The target was an IrrE N-terminal-like domain-containing protein.

Target sequence: MKLREIKYKNKVIKVKFKDIEDYAVYHYNDNLLTIRKGLTKRILGRTLFHEIFHIIMTLNDFKVAPHGEERVAELTEEYYSILLNNKILRNTIIRCFKV

Starting nanobody, numbered sequentially along the chain: QVQLQESGGGLVQPGGSLRLSCTASESILNFSEIGWYRQISGKERELVARINVRTNKLDYSDSVKGRFTITRDNTKNTVYLQMNSLKRGDTAVYYCNALKKYGQYVLDIWGQGTQVTVSS

Predicted complex (target, then binder):
């Protein structure tokens, strides 16, 4: 089970794992997400969550200062944690989105 | 779309000068770092000059110190590279590069490049 791509609307973002200094780099011009090899499971999960958030912001032309954008990313991680810890809530939301 | 557009490249004699411009499709203040890289034919892309947007710290490669100056005009969303005392070894494609950094999470944006040729 290997993450190789992320589908978002009509785009397919390629994913590669490489020896890089940062946890992840999104290469805007190539529509490519490079992730550092060897991250722990927890760091990988947080990295994917935050990087995908910033990719979404960039692809939708949300133009904000970097500090403010990262603060929102942190709050959306808190929202996701609520979903992870509340199965009935999560399943209810999923059912509602199946229209 | 996020875009970086370079201009100002061309043909110049040794000892001459050129000024490169990179205009962003958004405020320079939205980036963490912005600057110039170059690719000399047959070699890997290398840093030329870079601005840390928050601190205004400038970073130059040793090969261009004292000859090149990076500046910015936030009102025009533009970064400039003033290149003086050009040498044949400065012949390269010059790329504008911008980074959005959120700790260890990075988004990397490049321009299409502009050719600088120093020829006697």

All structures and changes in binding described here were computed, and none was measured in the laboratory.

## Variant 1: Val106Leu

In the binder's CDR3 loop, Val106 lay against the target's Asp22 and Val25, while its backbone hydrogen-bonded to Ala24, Tyr26 and Glu51. Val106Leu gave a predicted loss, so the starting design remained the incumbent. Leucine kept all these contacts, which therefore did not explain the result. Valine, branched at its β-carbon, may better suit a backbone paired with a target strand.

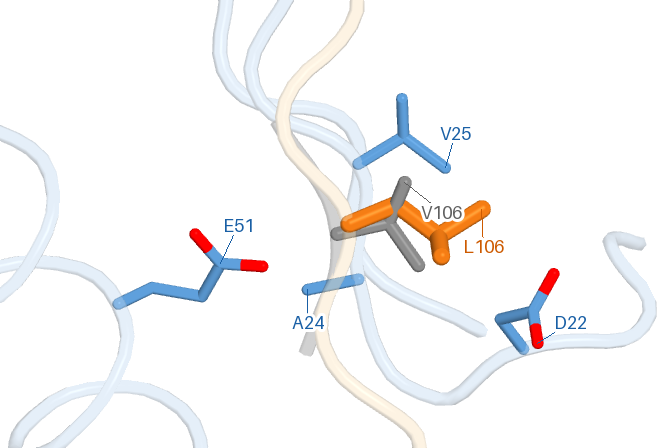
Val106Leu beside the target's Asp22, Ala24, Val25 and Glu51, with the old side chain gray, the new one orange and target residues blue. Dashes in these pictures mark polar contacts in a single prediction; the text goes by what most predictions agree on, which may be fewer bonds.

## Variant 2: Asn30Gln + Val106Ile

Asn30Gln + Val106Ile changed the same valine and a CDR1 asparagine that grazed the target's Lys63 and Pro66. Predicted binding was weaker. Gln30 rested against Lys63, and Ile106 kept the strand pairing but lost the backbone bond to Glu51. Isoleucine is also β-branched, so its extra bulk may have been unwelcome, although the two replacements could not be separated.

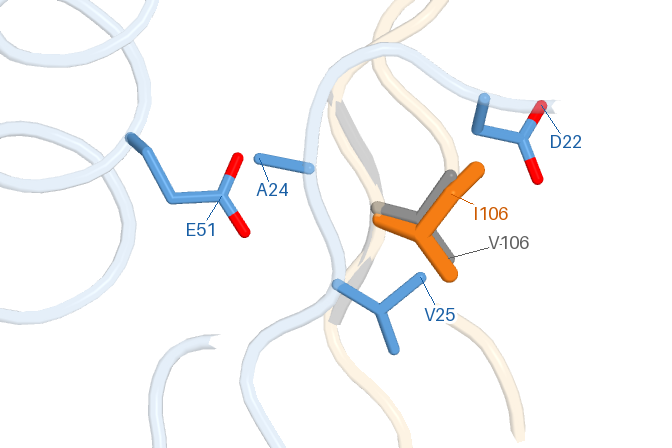
Val106Ile with the target's Asp22, Ala24, Val25 and Glu51.

## Variant 3: Asn30Trp

Asn30Trp put a large aromatic ring in place of the binder's asparagine, at its faint contact with Lys63 and Pro66. Predicted binding was essentially unchanged, and the incumbent stood. The tryptophan spread across the target's Lys63, Val64 and Ala65, and the binder's Glu26 gained a salt bridge to Lys63. Additional contact on this patch apparently counted for little.

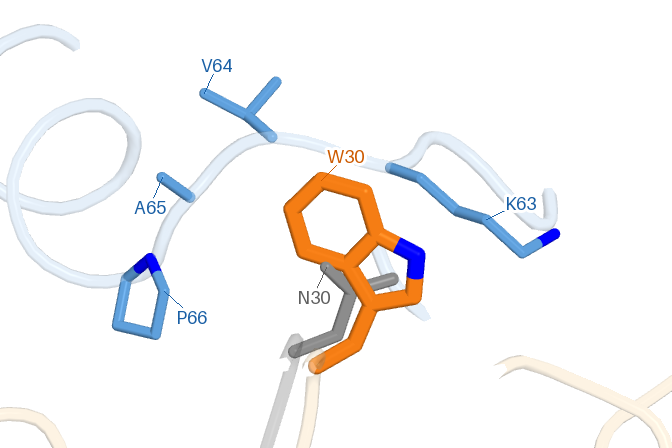
Asn30Trp with the target's Lys63, Val64, Ala65 and Pro66.

## Variant 4: Val106Thr + Asp108Ser

Val106Thr + Asp108Ser altered two CDR3 residues that both touched the target's Val25; the backbone of Asp108 also paired with Tyr26 and Tyr28. The outcome was a predicted loss. Thr106 hydrogen-bonded to Asp22 but no longer to Glu51, and Ser108 kept its backbone bonds without reaching Val25. Poorer side-chain cover of the target strand was a plausible cause, though either replacement could have been responsible.

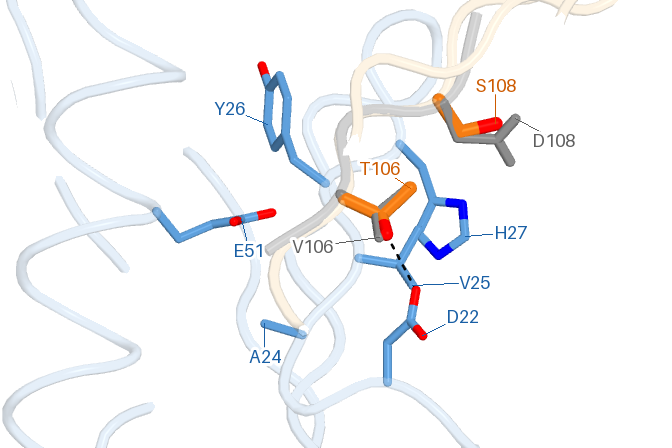
Val106Thr + Asp108Ser with the target's Asp22, Ala24, Val25, Tyr26, His27 and Glu51.

## Variant 5: Asp108Gly

Asp108Gly removed the binder side chain lying on Val25, at a residue whose backbone bonded to Tyr26 and Tyr28. A large predicted loss followed. The complex could not be modelled reliably, so no new contacts could be assigned. Glycine's flexibility may have undermined the extended backbone needed for strand pairing.

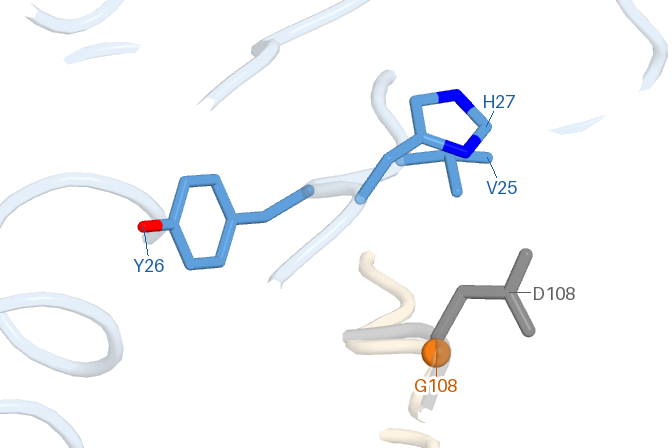
Asp108Gly with the target's Val25, Tyr26 and His27.

## Variant 6: Asn30His

Asn30His returned to the CDR1 residue that brushed the target's Lys63 and Pro66. There was no appreciable predicted gain or loss, and the replacement was not retained. Histidine settled against Lys63. As with tryptophan, a firmer contact brought no benefit, suggesting that this position was peripheral.

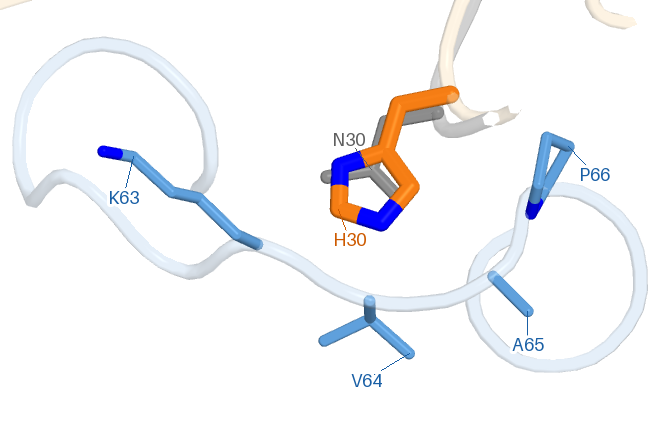
Asn30His with the target's Lys63, Val64, Ala65 and Pro66.

## Variant 7: Tyr105Trp

Tyr105Trp enlarged a CDR3 ring that lay against the target's loop residue Tyr23 and helical residues Thr47 and His50. Predicted binding was stronger, and this variant became the incumbent. Tryptophan kept those partners, added Arg46 and Glu70, and hydrogen-bonded to Thr47, although the binder's Val106 lost its backbone bond to Glu51. The broad indole probably filled the space between loop and helices more completely, while also supplying a hydrogen-bond donor.

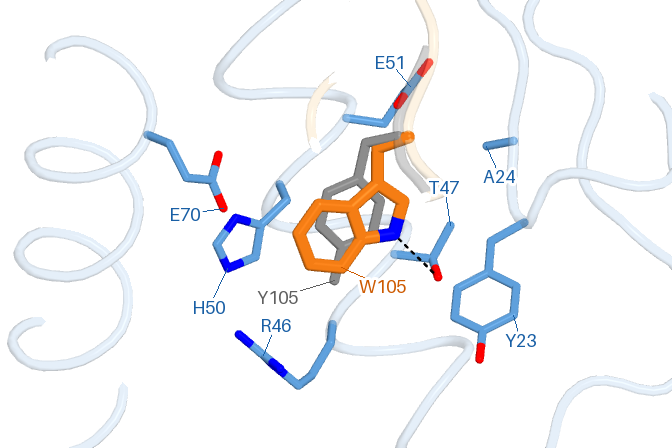
Tyr105Trp with the target's Tyr23, Arg46, Thr47, His50, Glu51 and Glu70.

## Variant 8: Trp105His

Trp105His substituted a smaller, more polar ring for the binder's indole, which touched Tyr23, Arg46, Thr47, His50 and Glu70. Predicted binding was much weaker. Histidine stayed against Thr47 and His50 and hydrogen-bonded to Glu51, but gave up the other three partners; the binder's Leu107 also lost contact with His54. One new polar bond seemed a poor exchange for extensive packing.

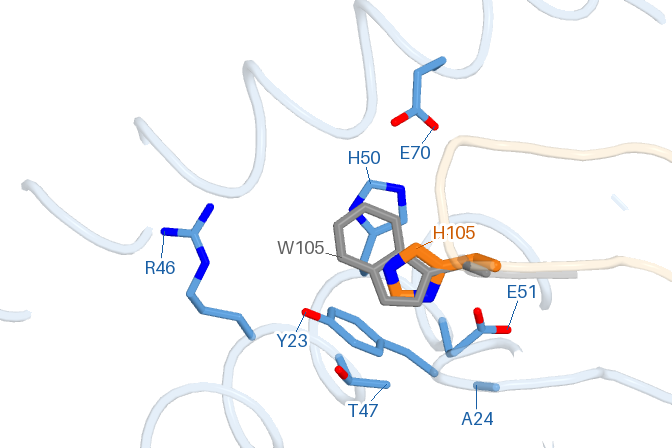
Trp105His with the target's Tyr23, Arg46, Thr47, His50, Glu51 and Glu70.

## Variant 9: Asp108Glu

Asp108Glu lengthened the binder's acidic side chain by one methylene. In the incumbent, the aspartate engaged the target only through backbone bonds to Tyr26 and Tyr28. This produced a predicted gain and was carried forward alongside Trp105. Glutamate preserved both bonds and added one to the target's His27, probably because its longer reach brought the carboxylate within range.

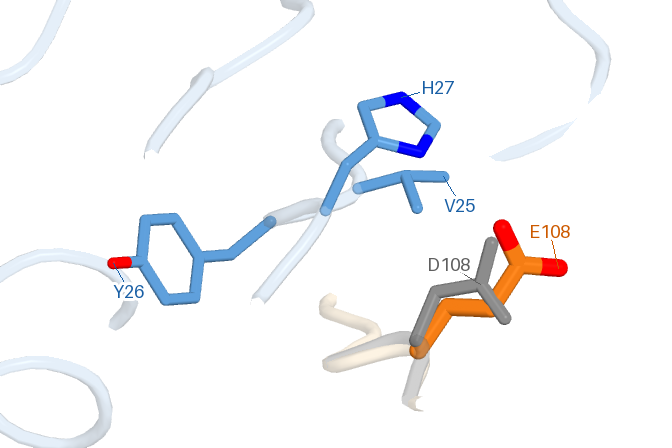
Asp108Glu with the target's Val25, Tyr26 and His27.

## Variant 10: Trp105Thr

Trp105Thr placed a short polar residue where the binder's tryptophan spanned Tyr23, Arg46, Thr47, His50 and Glu70. The variant showed a predicted loss against the incumbent. Threonine touched only Glu51, to which it hydrogen-bonded, and the binder's Tyr102 lost its contact with Glu70. The site was presumably left underfilled, though the contacts did not explain why histidine had cost more.

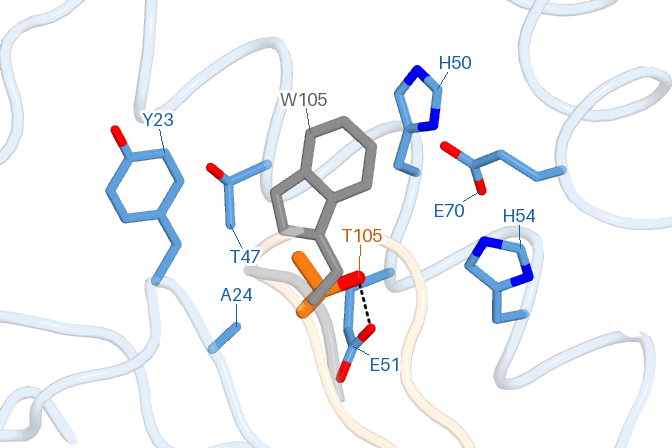
Trp105Thr with the target's Tyr23, Thr47, His50, Glu51, His54 and Glu70.

## Variant 11: Val106Thr

Val106Thr, now made alone, exchanged a methyl group for a hydroxyl on the binder residue lying against Asp22 and Val25. Predicted binding weakened. Threonine kept the Val25 contact and the backbone pairing, and hydrogen-bonded to Asp22 instead of packing against it. Because the two residues are similar in shape, polarity was the likely problem: the new bond may not have repaid the cost of stripping water from the hydroxyl.

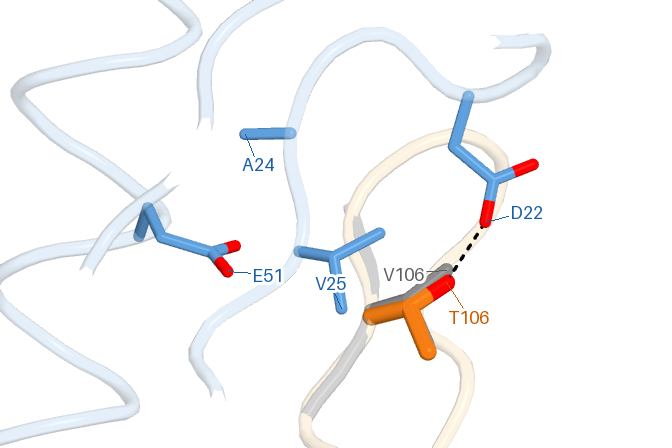
Val106Thr with the target's Asp22, Ala24, Val25 and Glu51.

## Variant 12: Trp105Ser

Trp105Ser reduced the binder's indole, with its five target partners and hydrogen bond to Thr47, to a hydroxymethyl group. The predicted loss was large. Serine made only a hydrogen bond to Glu51, and the binder's Tyr102 again lost Glu70. Histidine, threonine and serine had all bonded to Glu51 and all fared worse, implying that broad aromatic coverage mattered more here.

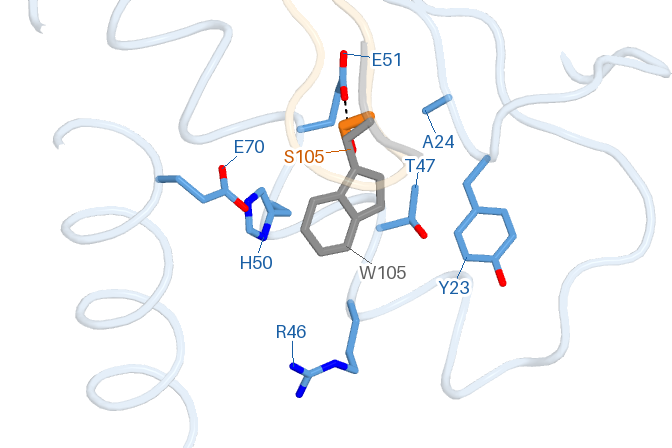
Trp105Ser with the target's Tyr23, Arg46, Thr47, His50, Glu51 and Glu70.

## Variant 13: Leu29Ile + Tyr102Lys

Leu29Ile + Tyr102Lys changed a CDR1 leucine that skimmed the target's Pro66 and a CDR3 tyrosine that lay against His54, Pro66, Glu69 and Glu70, hydrogen-bonding to Glu69. Predicted binding became far weaker. Ile29 had no persistent contact, and Lys102 retained only His54, forming no salt bridge with either glutamate. The binder's Trp105 traded Glu70 for Glu51, and its Leu107 lost His54. Removal of the ring was the likelier cause, but it was not tested alone.

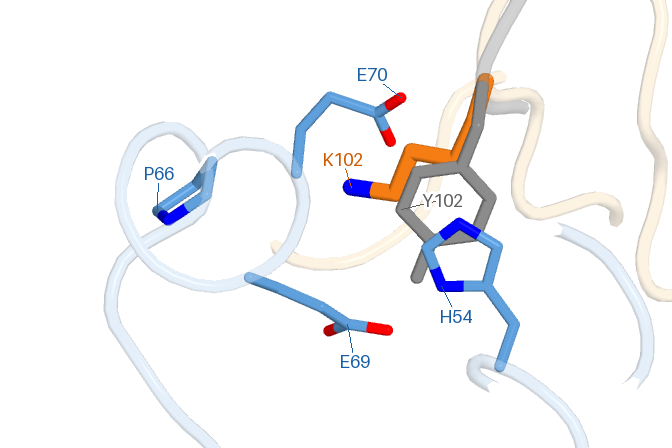
Tyr102Lys with the target's His54, Pro66, Glu69 and Glu70.

## Variant 14: Val106Phe + Glu108Trp

Val106Phe + Glu108Trp introduced two aromatic residues into the strand-paired part of CDR3, where valine touched the target's Asp22 and Val25 and glutamate bonded to His27. A severe predicted loss resulted. No dependable binding arrangement emerged, leaving the new contacts unknown. Either ring, or both, may have been too bulky for the two backbones to stay paired.

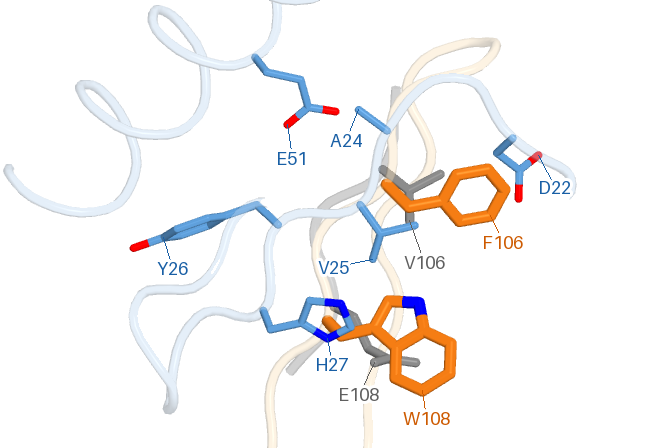
Val106Phe + Glu108Trp with the target's Asp22, Ala24, Val25, Tyr26, His27 and Glu51.

## Variant 15: Tyr102Trp + Leu107Ile

Tyr102Trp + Leu107Ile replaced the binder's tyrosine against His54, Pro66, Glu69 and Glu70, and its leucine against Tyr26, His54 and Thr58. The pair yielded a predicted gain and became the incumbent. Trp102 packed against His54 and both glutamates, hydrogen-bonding to the backbone of Pro66 instead of to Glu69. Ile107 kept Tyr26 and His54 but exchanged Thr58 for Ile55. Elsewhere in the binder, Gln104 reached Asp22 and Val106 recovered its bond to Glu51. CDR3 may have seated more snugly, though neither replacement could be credited individually.

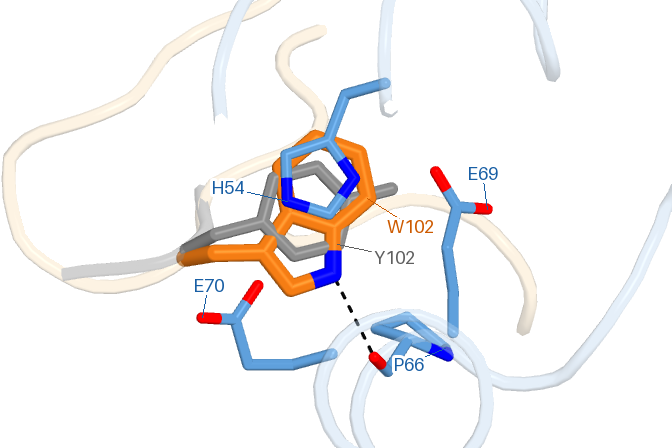
Tyr102Trp with the target's His54, Pro66, Glu69 and Glu70.

## Variant 16: Leu29Phe + Arg54Gly

Leu29Phe + Arg54Gly altered the CDR1 leucine at the edge of the target's Pro66 and a CDR2 arginine with no lasting target contact. Predicted binding stayed about the same, so the incumbent was kept. Phe29 still only grazed Pro66, and Gly54 remained out of contact, consistent with both positions lying outside the main interface.

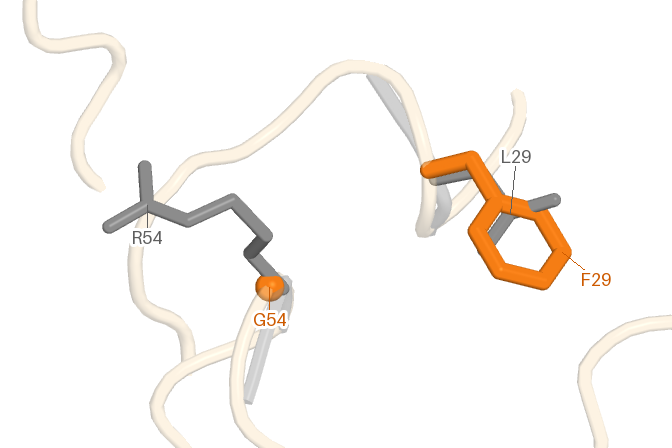
Leu29Phe + Arg54Gly, with no target residue near enough to be drawn.

## The resulting design

The best design was variant 15, which carried Tyr102Trp + Tyr105Trp + Leu107Ile + Asp108Glu. Its predicted binding was much stronger than that of the starting nanobody, and its interface was modelled with confidence.

Final sequence: QVQLQESGGGLVQPGGSLRLSCTASESILNFSEIGWYRQISGKERELVARINVRTNKLDYSDSVKGRFTITRDNTKNTVYLQMNSLKRGDTAVYYCNALKKWGQWVIEIWGQGTQVTVSS

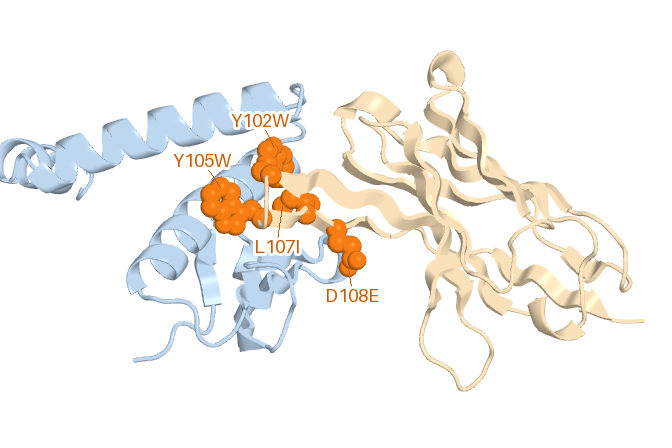
The whole final complex, with the target pale blue, the binder pale orange and side chains that differ from the start as orange spheres.

## What the predictions favored

CDR3 carried the interface, with the backbones of binder residues 104, 106 and 108 paired along the target from Tyr23 to Tyr28. The binder's Val2 and Ile109 added packing against Tyr28.

The predictions favored large aromatic residues facing the target's helices: tryptophan at binder position 105, between Tyr23, Arg46, Thr47, His50 and Glu70, and tyrosine or tryptophan at 102, against His54, Glu69 and Glu70. Position 106 was best served by compact, nonpolar valine, and 108 by a glutamate able to reach His27. Position 107 accommodated a branched hydrophobic residue against Tyr26 and His54, although isoleucine was assessed only together with Trp102.

The predictions argued against small polar residues at 105, larger or more polar residues at 106, and glycine at 108. Lysine at 102 and aromatic rings at 106 and 108 were also disfavored, on evidence from paired replacements only. Binder positions 29, 30 and 54 offered no predicted gain. Overall, the favored binder kept the strand pairing intact and covered the neighboring helices with broad rings, without trading that packing for isolated hydrogen bonds.